Client: The target is a gluconate 2-dehydrogenase subunit 3 family protein from a Deltaproteobacteria bacterium.

Target sequence: MFSEREKEILWGIMAPAMPGHPAQRAQFERALGEMAALLATADRSISLAVRLLLHLFDQSARLANWRMRPFARLSPKRQERYVVSWSRSRFYAKRMAIRSLMMLFMVHFYADPEVKSSLGFLERQSIPPWPEALR

Starting nanobody, numbered sequentially: QVQLVESGGALVQPGGSLRLSCAASGFTLFFAEPRWYRQAPGKEREWVAGMEGVLGITSYEDSVKGRFTISRDDARNTVYLQMNSLKPEDTAVYYCNVRYRGDYWGQGTQVTVSS

A model of the two together, with the target as the first chain:
């Protein structure tokens, strides 16, 4: 259902929000498949709106950098900054669009039994080491 | 650069309340997983409360469940720990931790519950 370009746009959006994963692409792909399956049973207009939003978000990034590169072609650091800029935009539509898209994905991501186990595991395993700066 | 600054620690009587704050700078809490830890004198650091970043799912250590509430204000980029019905065993240095590509720690704020 999602094209390779759409997957890369979503990967760039969601990578910073998938904690405890060294960019586990397989878990991302599984969650994306569940999201796509849900959208296939929903109103067609919702599926279309999600896909158009992804491409709008991708191309609009060209206006935010001097090389006129789309979001999917930005470095991870620049991708993160661009996502944050939408989440803090003065325009309500931008804030809601990015938040809704991320929440829609994260519902499926946290529904994965392996990820659910990691959430509890992260709490118990991750008494994180004291940072070097605090010694 | 990323910085976490805790505040709100104080001396309170048993049964009292405190609100701890952890102000983040250099990144947005939007993606982050904020957590609170505490360390009492002579004891190991222990997890107190945590929040999943995007969905906002909260979780608590059993001994504080129902008494402590983790929350955040994305506009102020600040995490809170509301502590009610405080007990002497809650006496500790409270640390804010935020997971965001790695783990970041504040310097801690002292909470003392004593009659």
């Amino acid at each position: 259902m999602f094209s390779e370009r759409e997957k890369e746009i979503l990967w760039g959006i969601m990578a910073p929000a998938m904690p405890g994963h060294p960019a586990q692409r397989a878990q991302f792909e599984r969650a994306l498949g569940e999201m796509a399956a849900l959208l296939a049973t929903a109103d067609r207009s919702i599926s279309l709106a999600v896909r158009l939003l992804l491409h709008l978000f991708d191309q609009s990034a060209r206006l935010a950098n001097w090389r006129m590169r789309p979001f999917a072609r930005l470095s991870p650091k620049r991708q993160e900054r661009y996502v944050v800029s939408w989440s803090r935009s003065r325009f309500y539509a931008k804030r809601m669009a990015i938040r809704s898209l991320m929440m829609l994905f994260m519902v499926h991501f946290y529904a994965d039994p392996e990820v659910k186990s990691s959430l509890g595991f992260l709490e118990r395993q991750s008494i994180p080491p004291w940072p070097e700066a605090l010694r | 650069q990323v910085q976490l600054v805790e505040s709100g620690g104080a001396l309170v009587q048993p049964g009292g309340s405190l609100r701890l704050s952890c102000a983040a700078s250099g990144f947005t809490l939007f993606f982050a997983e904020p957590r609170w830890y505490r360390q009492a004198p002579g004891k190991e650091r222990e997890w107190v409360a945590g929040m999943e970043g995007v969905l906002g799912i909260t979780s608590y250590e059993d001994s504080v469940k129902g008494r402590f509430t983790i929350s955040r204000d994305d506009a102020r980029n600040t995490v809170y720990l509301q502590m009610n019905s405080l007990k002497p065993e809650d006496t500790a240095v409270y640390y804010c931790n935020v997971r965001y590509r790695g783990d970041y720690w504040g310097q801690g704020t002292q909470v003392t519950v004593s009659s």

Consultant: Every structure and binding effect here is a computed prediction, not a measurement.

Client: Binder Glu52 hydrogen-bonds to target Tyr110, while Gly53 has no steady contact. Does E52Q+G53A leave binding better or worse?

Consultant: Better, as predicted, so this becomes the parent. Gln52 still packs against Tyr110, which now hydrogen-bonds to the binder's Ala53 backbone and Glu33. That arrangement may outweigh the lost bond.

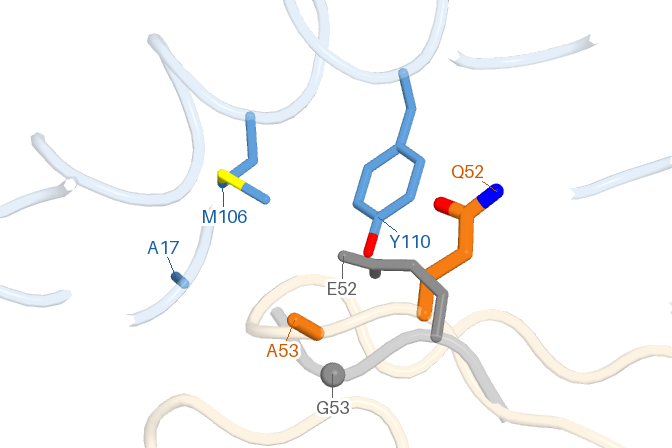
E52Q+G53A beside target Ala17, Met106 and Tyr110, with old side chains gray, new ones orange and target residues blue. Throughout, dashed lines are the polar contacts of just the one model drawn; a bond that most other predictions lack is treated as absent in the text.

Client: Does F31V+V54T give better affinity? Binder Phe31 lies against target Pro16, Ala17, Glu80, Val83, Val84 and Met102, and Val54 against Met102 and Met106.

Consultant: No, poorer predicted affinity. The binder shifts: Val31 reaches only Ala17 and Met102, Thr54 meets Met103 and Met106, and Ala53 loses its hydrogen bond. Threonine's hydroxyl may suit the methionines poorly.

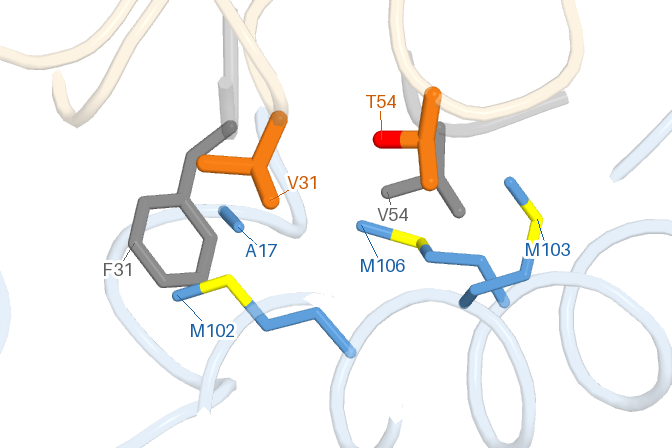
F31V+V54T near target Ala17, Met102 and Met106, with the parent laid onto the new pose.

Client: Binder Leu55 touches target Met103, Met106, Val107 and Tyr110; Ser59 has no lasting contact. Would L55W+S59M strengthen binding?

Consultant: No, it is predicted to weaken greatly, with no reliable binding position. Tryptophan may be too bulky there, though Met59 could contribute.

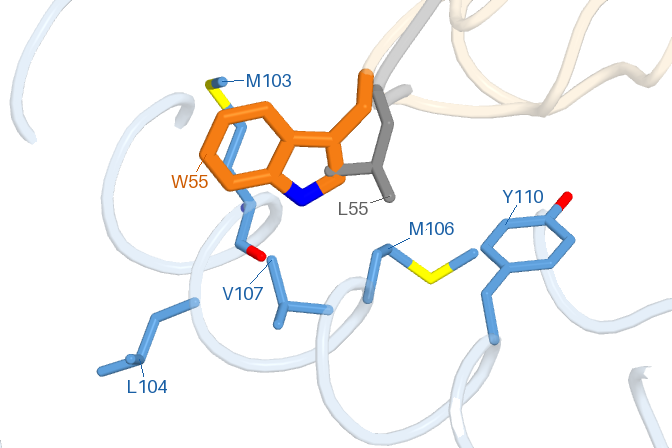
L55W on the parent's pose, near target Met103, Met106, Val107 and Tyr110.

Client: In CDR1, Thr28 touches target Glu80, and Phe30 touches Ser87 and Met102. Is T28E+F30S better or worse?

Consultant: Better in the predictions, and both mutations carry forward. Glu28 packs against target Val84 and forms a salt bridge with Arg88, which plausibly compensates for Ser30 making no steady contact.

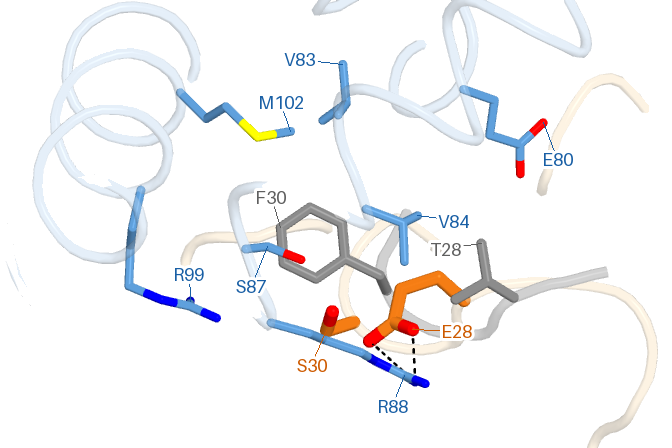
T28E+F30S near target Val84, Arg88 and Met102.

Client: Binder Ala53 has its backbone bond to target Tyr110, and Arg101 touches Pro16 and pairs with Glu80. Does A53L+R101K improve affinity?

Consultant: No, computed affinity is far poorer, and the binder's placement is uncertain. Leucine may crowd the backbone bond, or lysine may pair less well with Glu80.

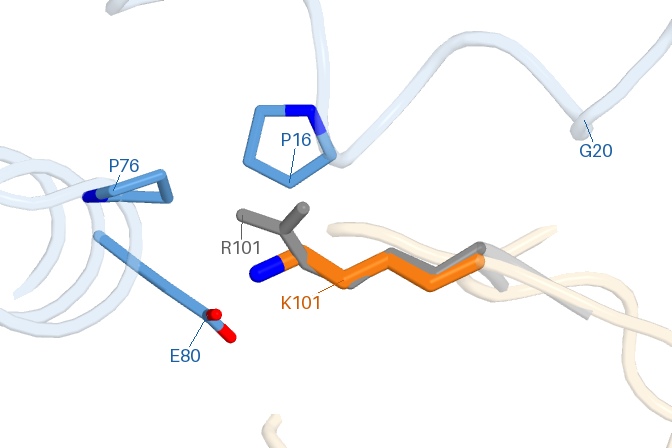
R101K on the parent's pose, near target Pro16 and Glu80.

Client: Binder Phe27 only grazes target Glu80, as Ser59 does Leu119. Would F27R+S59R make binding stronger?

Consultant: No, it is expected to weaken. Arg27 forms a salt bridge with Glu80, and Arg59 with target Glu123. However, binder Glu33 and Trp47 lose contacts at target Leu119 and Gly120, which may cost more than the new pairs provide.

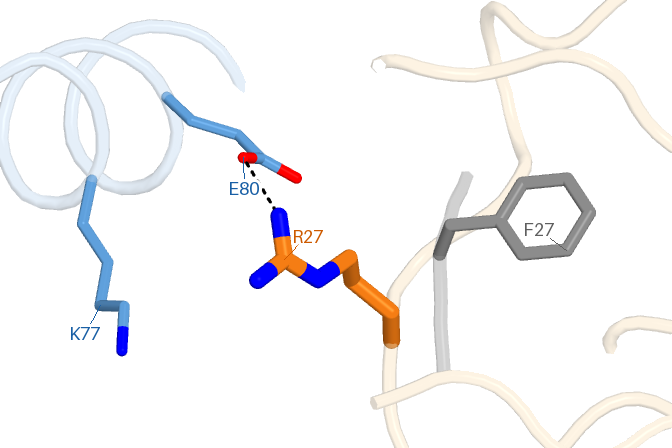
F27R near target Lys77 and Glu80.

Client: Binder Ser30 holds no steady contact, and Phe31 rests on target Val83, Val84 and Met102. Does S30F+F31L bind better or worse?

Consultant: Better, by prediction, making it the parent. The restored Phe30 packs against target Arg99, and Leu31 against Glu80. Position 30 may be the better place for the ring, though neither mutation is isolated.

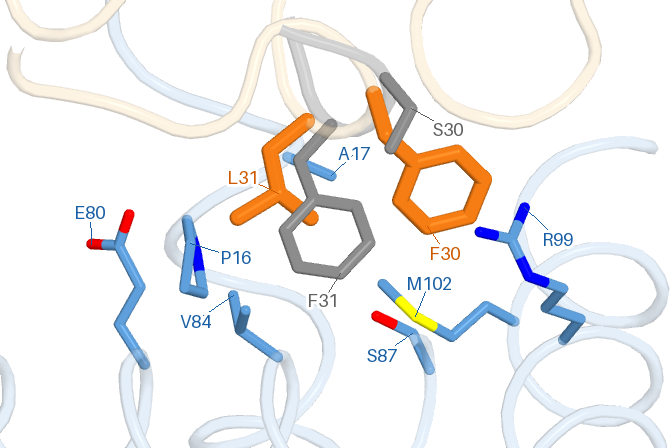
S30F+F31L near target Glu80, Val84, Arg99 and Met102.

Client: Does E28Y+A53I raise affinity? Binder Glu28 contacts target Val84 and Arg88, and Ala53 bonds to Tyr110.

Consultant: No, predicted affinity is much poorer, with no dependable pose. Tyrosine cannot keep the salt bridge to Arg88, and isoleucine adds branched bulk beside the backbone bond. Either could be responsible.

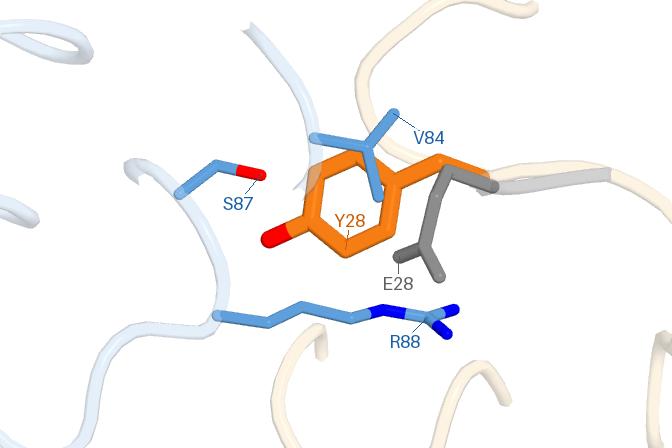
E28Y near target Val84, Ser87 and Arg88.

Client: Binder Phe30 leans on target Arg99, while Gly50 in CDR2 has no stable contact. Would F30M+G50D tighten binding?

Consultant: No, modelled binding weakens sharply. Met30 just brushes target Arg99 and Met102, and Asp50 finds no steady partner. The contacts hardly explain so large a drop; Asp50 might disturb the nanobody itself.

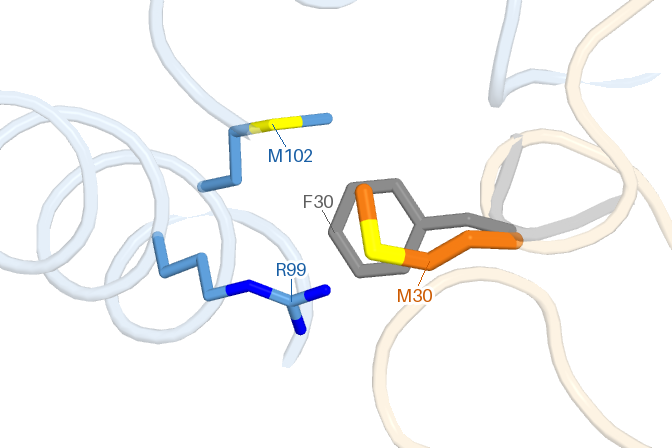
F30M near target Arg99 and Met102.

Client: E28T+A53P replaces the binder's partners for target Arg88 and Tyr110. Better or worse?

Consultant: Far worse in the predictions, which settle on no trustworthy pose. Threonine lacks the charge for Arg88, and proline restricts the backbone and has no amide hydrogen, so both interactions are probably at risk.

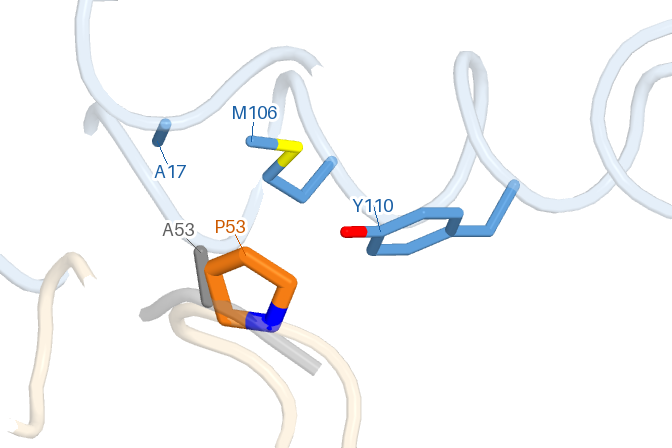
A53P near target Ala17, Met106 and Tyr110.

Client: Binder Thr58 has no steady contact, and Asp103 in CDR3 skims target Pro128. Does T58P+D103N give better affinity?

Consultant: Yes, better computed affinity, so this is the next parent. Pro58 has no steady contact either, and Asn103 lightly touches target Glu123 and Pro128. Elsewhere, binder Phe30 gains target Met102, binder Arg35 packs against Leu119, and binder Arg99 bonds to the backbone of target Ser118. Removing a negative charge near Glu123 may help these settle.

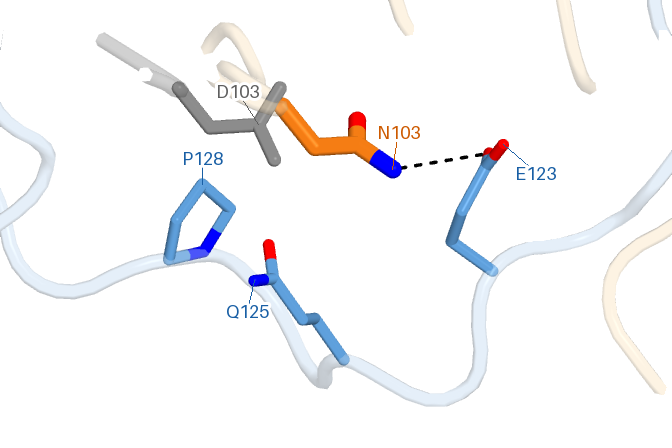
D103N near target Glu123, Gln125 and Pro128.

Client: Binder Ala53 bonds to target Tyr110, and Val54 nestles among Met102, Met103 and Met106. Would A53L+V54Y strengthen binding?

Consultant: No, it is predicted to weaken markedly. Leu53 touches target Ala17 and Met106, Tyr54 keeps only Met102, and binder Glu33 loses Tyr110 as the pose moves. The added bulk probably displaces the loop.

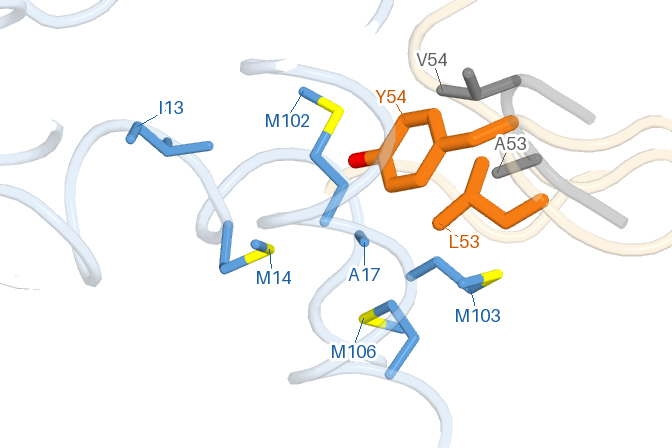
A53L+V54Y near target Ala17, Met102 and Met106, with the parent laid onto the new pose.

Client: Binder Phe30 covers target Arg99 and Met102. Binder Arg35 packs and hydrogen-bonds with Leu119 and pairs with Glu123. Is F30L+R35S better or worse?

Consultant: Worse, as modelled. Leu30 keeps only target Arg99, and Ser35 seems too short to reach its partners. The binder shifts, and its own Arg99 lets go of target Ser118.

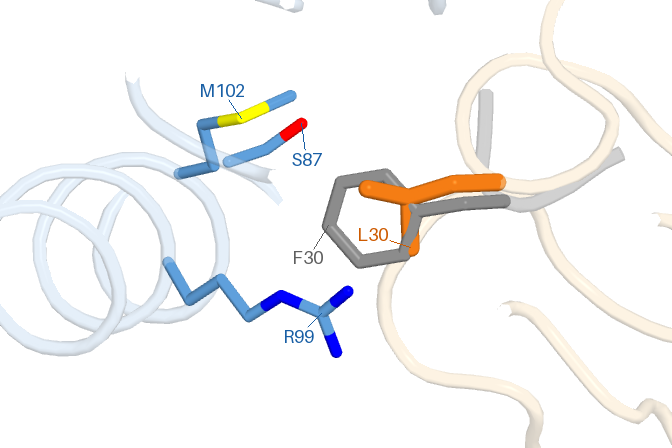
F30L near target Ser87, Arg99 and Met102.

Client: Does F30T+V54T improve affinity? Binder Phe30 contacts target Arg99 and Met102, and Val54 contacts Met102, Met103 and Met106.

Consultant: No, expected affinity is far poorer, with no convincing placement. Both mutations bring hydroxyls to a largely greasy patch. Since the parent once tolerated Ser30, and both Thr54 mutants fare worse, I suspect position 54.

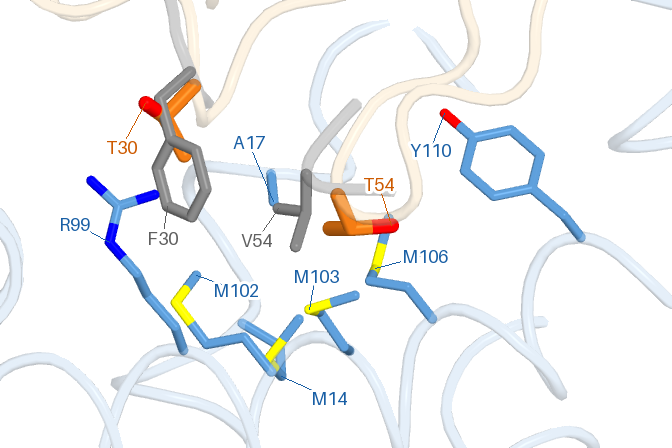
F30T+V54T on the parent's pose, near target Arg99, Met102, Met103 and Met106.

Client: Binder Glu28 contacts target Val84 and Arg88, while Asn103 grazes Glu123 and Pro128. Would E28D+N103D make binding stronger?

Consultant: No, predicted binding weakens. Asp28 keeps both partners, but Asp103 sits near the like-charged Glu123. The contacts gained with T58P+D103N vanish although Pro58 remains, which suggests repulsion at position 103.

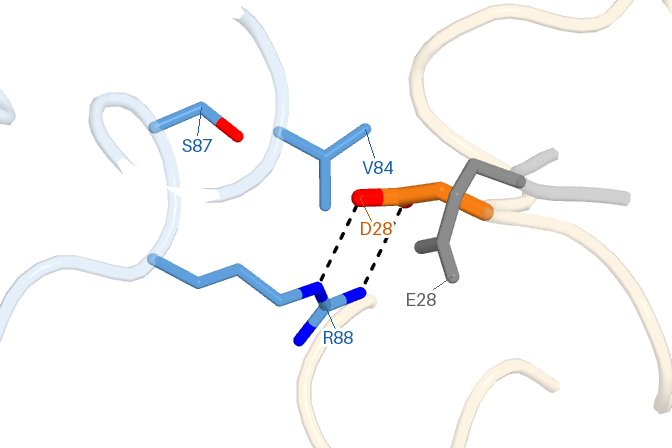
E28D near target Val84, Ser87 and Arg88.

Client: Binder Phe30 packs against target Arg99 and Met102, and Leu31 against Glu80. Does F30E+L31M leave binding better or worse?

Consultant: Much worse, by prediction. Glu30 bonds to target Ser87 and Arg88, while Met31 meets Pro16, Val83 and Val84. The binder moves, its Glu33 losing packing on Tyr110 and Leu119, and its Arg35 on Leu119. The new contacts may pull it out of register.

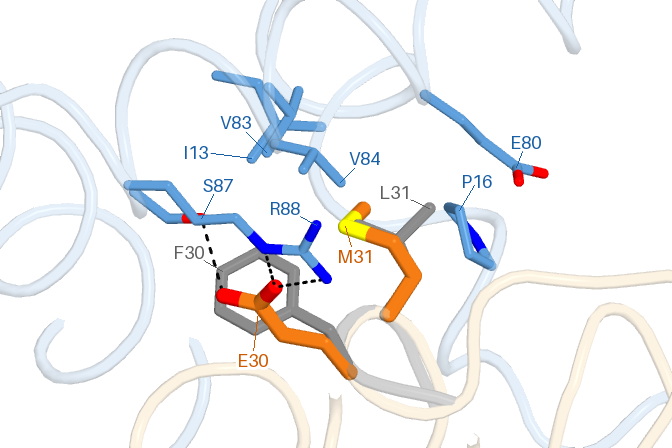
F30E+L31M near target Val84, Ser87 and Arg88, with the parent laid onto the new pose.

Client: Which design is best overall?

Consultant: The one carrying T28E+F31L+E52Q+G53A+T58P+D103N. It has a confidently modelled interface and is predicted to bind far better than the start.

Final sequence: QVQLVESGGALVQPGGSLRLSCAASGFELFLAEPRWYRQAPGKEREWVAGMQAVLGIPSYEDSVKGRFTISRDDARNTVYLQMNSLKPEDTAVYYCNVRYRGNYWGQGTQVTVSS

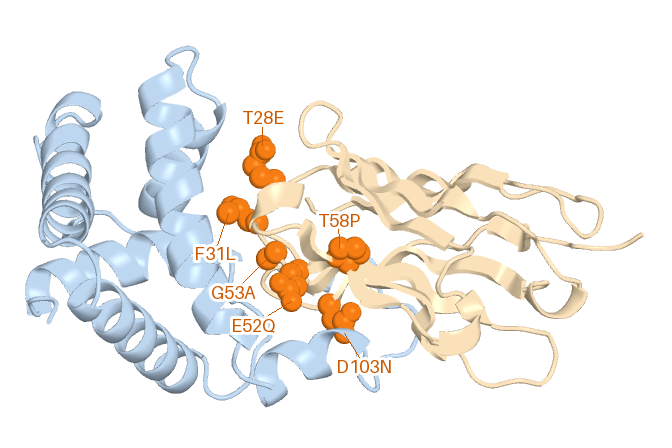
The final complex, with the target pale blue, the binder pale orange and side chains differing from the start as orange spheres.

Client: What does this target want from a binder?

Consultant: The predictions favor compact hydrophobic side chains, binder Val54 and Leu55, against the target's helical Met102, Met103, Met106 and Val107. Beside them, target Tyr110 takes hydrogen bonds from binder Glu33 and the backbone of a small Ala53, with Gln52 packed alongside. Binder Phe30 supplies a ring for target Arg99 and Met102.

Around that core, they favor complementary charges: binder Glu28 with target Arg88, Asp74 with target Arg99, Arg35 with target Glu123, and Arg101 with target Glu80, which binder Leu31 and Tyr100 also contact. Binder Arg99 holds target Ser118, and position 103 does better neutral.

They disfavor bulk at binder positions 53 to 55, proline at 53, threonine at 54, aspartate at 103, and extra salt bridges that come at the expense of existing contacts. Because the mutations come in pairs, each single-position preference remains an inference.